# Swapping Residues in a Minibinder for a Cupin Domain

The target is the (S)-ureidoglycine aminohydrolase cupin domain-containing protein from Mycobacteriales.

Target sequence: MTTSTSTSTAVISDARAIELEDWGPLPEATAEPMATAGKKLWTGDGVLEVGLWKCAPGPSRWVFETNESITVLEGRMTVSEEGGQTYDINAGDSAVFAKGWTGTWDIHETILKVYTVF

Starting binder, a 93-residue minibinder: NEEIEKRIKMYIKYLKFFIKKLKKFEKKVEKGEGKEEDKKKVIKYFKAARLYFKWFKKKMKKSGDKELFLKFAKEILKLLKEILELVLEILKQ

Every structure and every outcome below is computed by a structure prediction model; none has been tested in the laboratory.

## Step 1: G34→A

The first swap replaces the binder's G34 with alanine, and it is predicted to be neutral. G34 lies in a loop of the binder and makes no lasting contact with the target. The alanine variant has no reliably predicted placement, so its contacts cannot be read. Adding one methyl group away from the interface would plausibly change little. The starting design remains the running best.

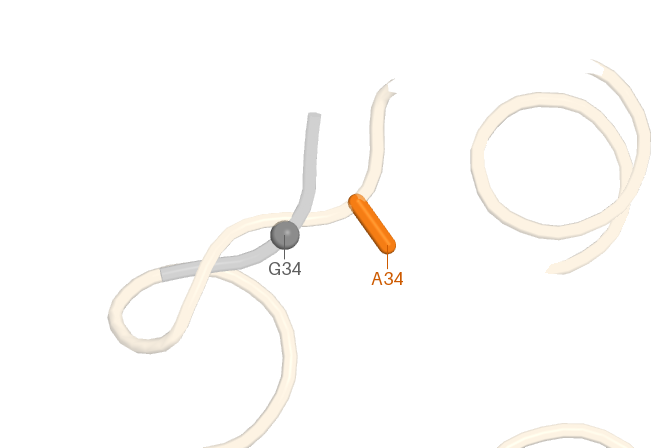
Close-up of G34→A, with the old side chain in gray and the new one in orange; no target residue (blue) is close enough to be drawn. Throughout, dashed lines are the polar contacts of just the one model drawn; a bond that most other predictions lack is treated as absent in the text.

## Step 2: Y14→L

In the binder's first helix, Y14 becomes leucine. The variant comes out behind in the prediction, and the starting design is kept. Y14 rests against two target prolines, P25 and P33. Leucine is also greasy but lacks the aromatic ring, and rings often pair well with proline, which may explain part of the loss. The model does not settle on a dependable pose for the variant, so the fate of those contacts is unknown.

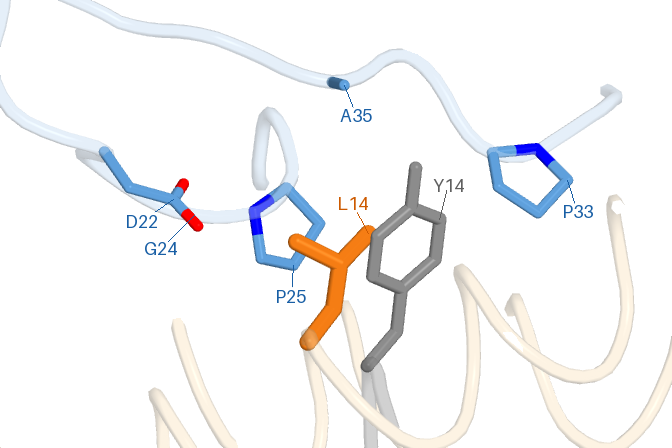
Close-up of Y14→L with target residues D22, G24, P25, P33 and A35.

## Step 3: Y14→F/K44→R/A48→K/Y52→F

Four swaps arrive together, one in helix 1 and three in helix 2, and the set is predicted to be deleterious. In the running best, Y14 and Y52 both touch the target's P25 and P33, and Y52 also hydrogen-bonds to the backbone of L26. K44 forms a salt bridge with the target's E28, and A48 sits against P27.

Phenylalanine has no hydroxyl, so position 52 would lose the group that makes its side-chain hydrogen bond. That is a plausible cost, but the variant's placement is uncertain and the four effects cannot be separated. The running best does not change.

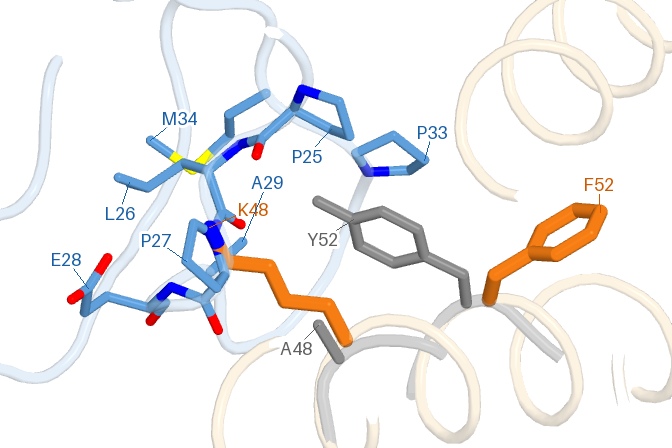
Close-up of Y52→F and A48→K, the variant laid onto the earlier design's pose, with target residues P25, L26, P27, E28, A29, P33 and M34.

## Step 4: I76→V

Here I76, in the third helix, becomes valine. The prediction calls it neutral, so the running best stays put. I76 has no lasting contact with the target. Isoleucine and valine are both branched and hydrophobic, differing by a single carbon, so a small effect is unsurprising. The variant's pose is too uncertain to compare contacts.

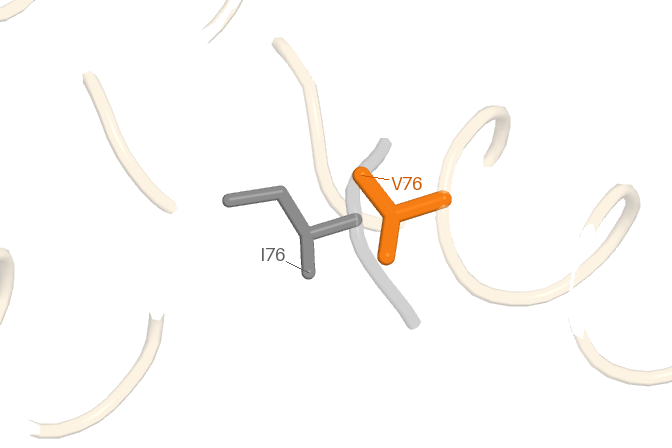
Close-up of I76→V; no target residue is close enough to be drawn.

## Step 5: M10→T

M10, in helix 1, is exchanged for threonine. This swap is predicted to be beneficial, and the variant becomes the running best. Neither side chain makes lasting contact with the target, so position 10 does not act through direct touch.

What changes is the pose, which shifts. Binder Y11 now reaches the target's P33, and K21 hydrogen-bonds to the backbone of W23. In exchange, L51 loses A31, Y52 loses P25 and W55 loses E32. The contacts show a trade, not a clear reason for the gain.

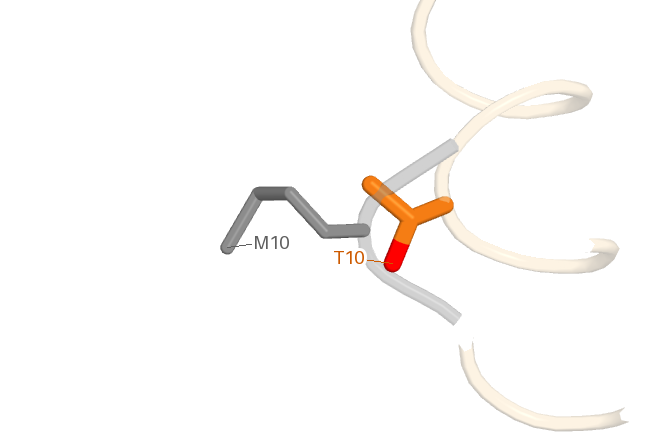
Close-up of M10→T; no target residue is close enough to be drawn.

## Step 6: Y14→D

Position 14 in helix 1 is revisited, this time with aspartate in place of tyrosine. The variant comes out far ahead in the prediction and is carried forward as the running best. Tyrosine had rested against P25 and P33; the smaller, negatively charged aspartate keeps only P25.

Elsewhere, binder W55 gains contact with the target's A31 and E32 and a hydrogen bond to the backbone of A31, while K21 loses its hydrogen bond to W23 and L51 loses T30. The fuller use of W55 may contribute to the gain. Contacts at position 14 itself do not explain it, since they shrink.

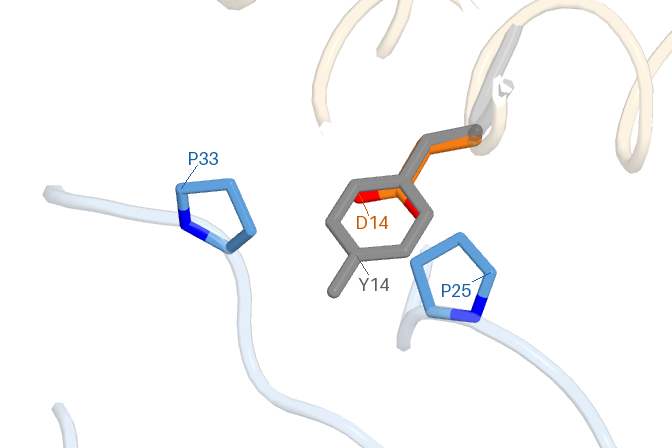
Close-up of Y14→D with target residues P25 and P33.

## Step 7: K6→E

K6, near the start of helix 1, becomes glutamate, turning a positive charge into a negative one. The swap is predicted to be strongly deleterious, and the running best stands. K6 has no lasting contact with the target, and the variant has no trustworthy pose, so the interface offers no explanation. The charge reversal could disturb the binder itself, but that is only a possibility.

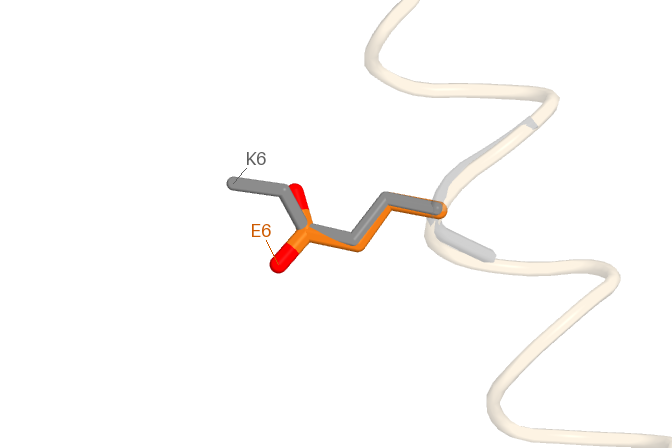
Close-up of K6→E, the variant laid onto the earlier design's pose; no target residue is close enough to be drawn.

## Step 8: L51→Q

In helix 2, L51 becomes glutamine, a similar length but polar. It falls far behind in the prediction, leaving the running best as it was. L51 only grazes the target's A29 and T30, yet the predicted penalty is large. A hydrophobic side chain probably suits this spot beside A29 better than a polar amide does. The variant's own contacts cannot be read with confidence.

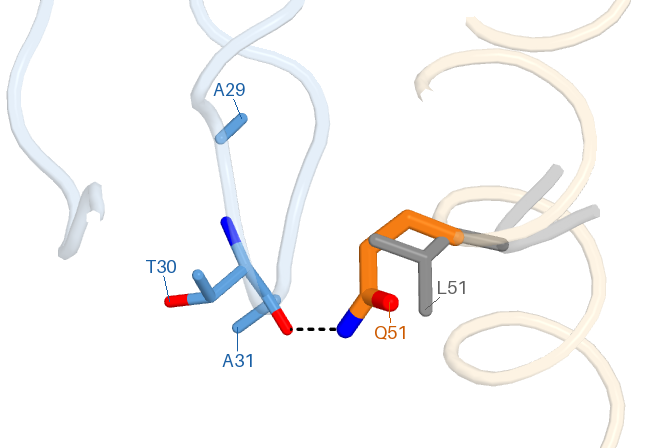
Close-up of L51→Q with target residues A29, T30 and A31.

## Step 9: D14→Y/K21→M/K59→R/A73→F

This set restores tyrosine at position 14 and adds swaps at K21 in helix 1, K59 in helix 2 and A73 in helix 3. Together they are predicted to be strongly deleterious, so the running best is retained.

The contact list looks richer in places. Y14 again meets both P25 and P33, and R59 forms a salt bridge with the target's E32, which K59 had only brushed. K13 and K40 pair with D22 and E65, and L51 regains T30. Against that, Y11 loses P33 and its hydrogen bond to E32, F18 loses P27, and M21 gives up K21's slight touch on W23. The losses around Y11 and F18 may matter more than the added charge pairs, though no single swap can be blamed.

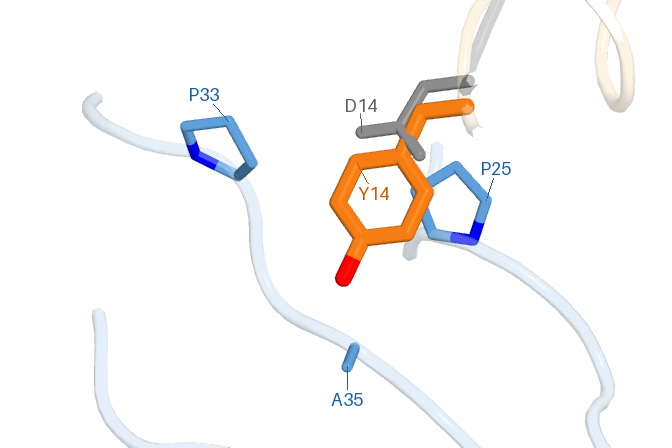
Close-up of D14→Y with target residues P25, P33 and A35.

## Step 10: V87→A

V87, in helix 3, is trimmed to alanine. The outcome is predicted to be strongly deleterious, and the running best is unchanged. V87 makes no lasting contact with the target, so no lost contact accounts for this. Alanine is smaller and less hydrophobic, which might weaken packing within the binder. The variant's placement is too uncertain to say more.

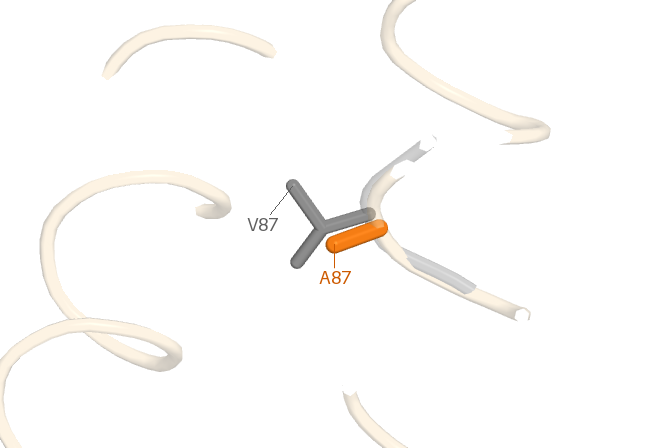
Close-up of V87→A, the variant laid onto the earlier design's pose; no target residue is close enough to be drawn.

## Step 11: D14→E/K41→Q/K44→M/Y52→R

One swap falls in helix 1 and three in helix 2. The combination comes out far behind in the prediction, and the running best holds. Before the change, D14 touches P25, K41 lies along the target's E65, K44 touches P27 and forms a salt bridge with E28, and Y52 sits against P33.

Glutamine and methionine both remove a positive charge that faces a target glutamate, a likely cost. Yet the variant has no dependable pose, and the shares of the four swaps remain unknown.

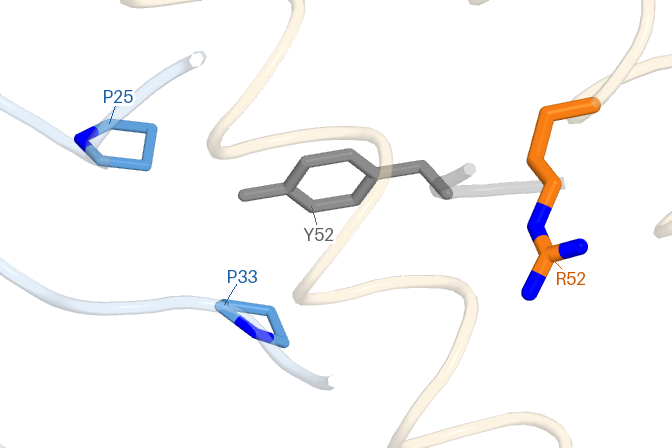
Close-up of Y52→R, the variant laid onto the earlier design's pose, with target residues P25 and P33.

## Step 12: K27→E/E37→R/K40→R/F46→M

K27 is in helix 1; the other three positions are in helix 2. None of the four has lasting contact with the target beforehand. The set is predicted to be beneficial and becomes the running best.

Afterwards, only R37 comes near the target, lightly touching V47, E65 and T66. Y11 loses its hydrogen bond to E32. Replacing a negative side chain with a positive one near E65 is sensible charge matching and may help, but the four swaps were not tested apart.

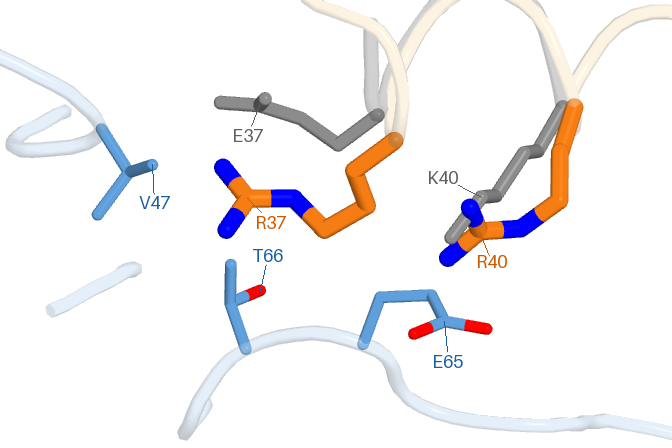
Close-up of E37→R and K40→R with target residues V47, E65 and T66.

## Step 13: F18→I/E26→L/Y52→M/E85→D

These swaps span all three helices: F18 and E26 in the first, Y52 in the second, E85 in the third. The result is predicted to be strongly deleterious, so the running best is kept.

The pose shifts. I18 keeps P25 but loses P27, while M52 holds P33 and adds P25. K13 gains a salt bridge with D22, and L51 gains A29 and A31. Meanwhile F17 loses P25, A48 loses P27 and W55 loses A31. Two aromatic rings have gone from a proline-rich surface, a plausible cost, though the set cannot be untangled. Positions 26 and 85 never make lasting contact with the target.

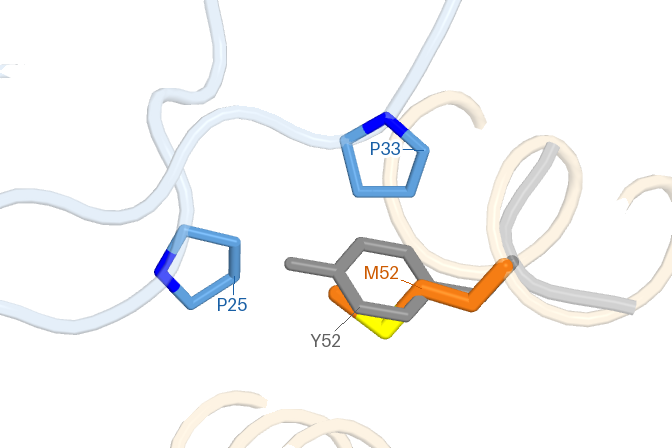
Close-up of Y52→M, the old binder laid onto the new pose, with target residues P25 and P33.

## Step 14: F18→M

F18 in helix 1 is swapped alone, for methionine. It is predicted to be strongly deleterious, and the running best remains. Phenylalanine rests against the target's P25 and P27; methionine only skims P25. Methionine is hydrophobic too, so greasiness alone seems insufficient here. The flat aromatic ring appears to suit these prolines better.

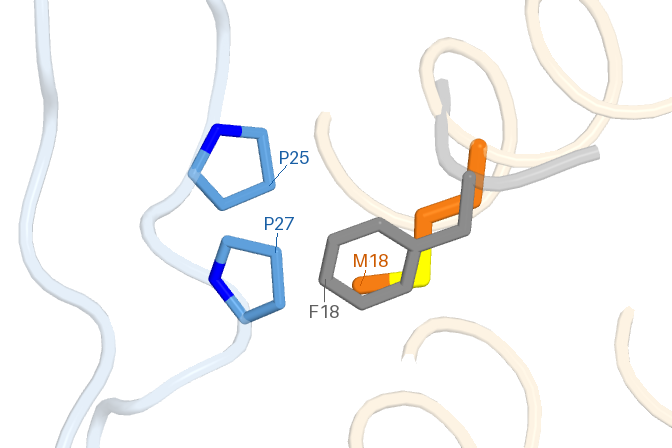
Close-up of F18→M with target residues P25 and P27.

## Step 15: A48→V

A48, in helix 2, becomes the bulkier valine. The variant comes out behind in the prediction, and the running best stays in place. Both side chains touch the target's P27, so the listed contacts do not explain the drop. Valine's extra bulk may fit less comfortably there.

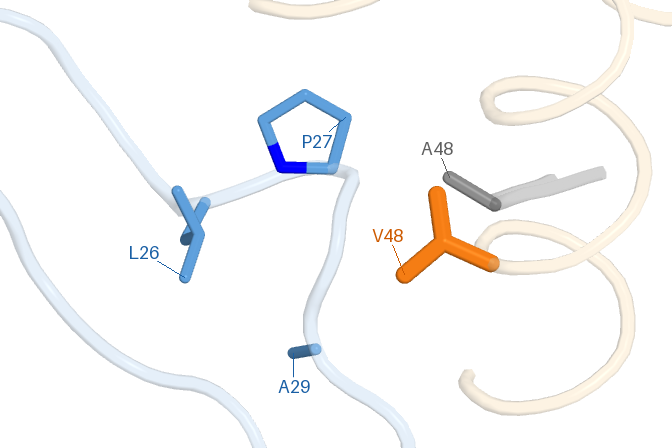
Close-up of A48→V with target residues L26, P27 and A29.

## Step 16: D14→M/K44→V/Y45→M/W55→V

One swap is in helix 1 and three are in helix 2. Together they are predicted to be strongly deleterious, so the running best is not replaced.

M14 touches more of the target than D14 did, reaching P25, P33 and A35. V44 still meets P27 and E28 but cannot form the salt bridge, and M45 keeps P27. W55 had spanned T30, A31, E32 and P33, whereas V55 only grazes A31 and E32. New contacts from R40 to E65, L51 to A31 and Y52 to P25 do not offset the predicted loss. The shrunken tryptophan site and the missing charge pair are likely contributors, in unknown proportion.

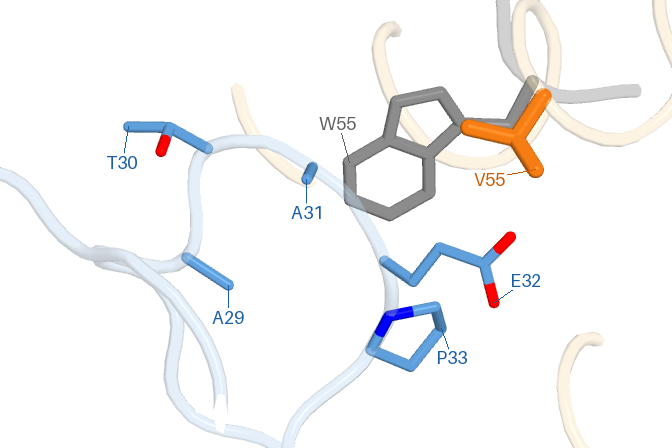
Close-up of W55→V with target residues A29, T30, A31, E32 and P33.

## The best design

The overall best is the design from step 12, carrying M10→T, Y14→D, K27→E, E37→R, K40→R and F46→M. It is predicted to be far better than the starting design.

Final sequence: NEEIEKRIKTYIKDLKFFIKKLKKFEEKVEKGEGKERDKRKVIKYMKAARLYFKWFKKKMKKSGDKELFLKFAKEILKLLKEILELVLEILKQ

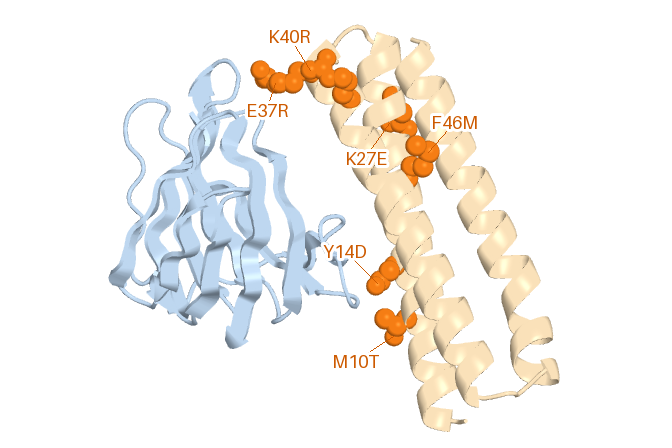
The whole final complex, target in pale blue and binder in pale orange, with the side chains that differ from the start as orange spheres.

## What this target wants from a binder

The predictions favor a binder that lays two helices across the target's prolines, P25, P27 and P33, and the neighboring loop from A29 to E32. Position 18 gives the clearest lesson: keep phenylalanine, since methionine alone is predicted to cost a great deal. F17 covers W23, G24 and P25 and was never varied, so its importance is only inferred.

In helix 2, keep position 48 small and position 51 hydrophobic; valine and glutamine, each tested alone, come out behind. Tyrosine at 45 and 52 and tryptophan at 55 look worth keeping, as does lysine at 44 facing E28, but their replacements were tried only in groups.

Position 14 favors aspartate over tyrosine, and leucine falls behind tyrosine. Glutamate, methionine and a return to tyrosine also lose ground, but always alongside other swaps. Arginine at 37, near E65, is a reasonable choice with the same caution.

Avoid judging a swap by its number of contacts, because several variants gain contacts and still fall behind. Avoid treating distant positions as free, too: threonine at 10 is predicted to help, while glutamate at 6 and alanine at 87 are predicted to hurt badly, all without lasting contact with the target.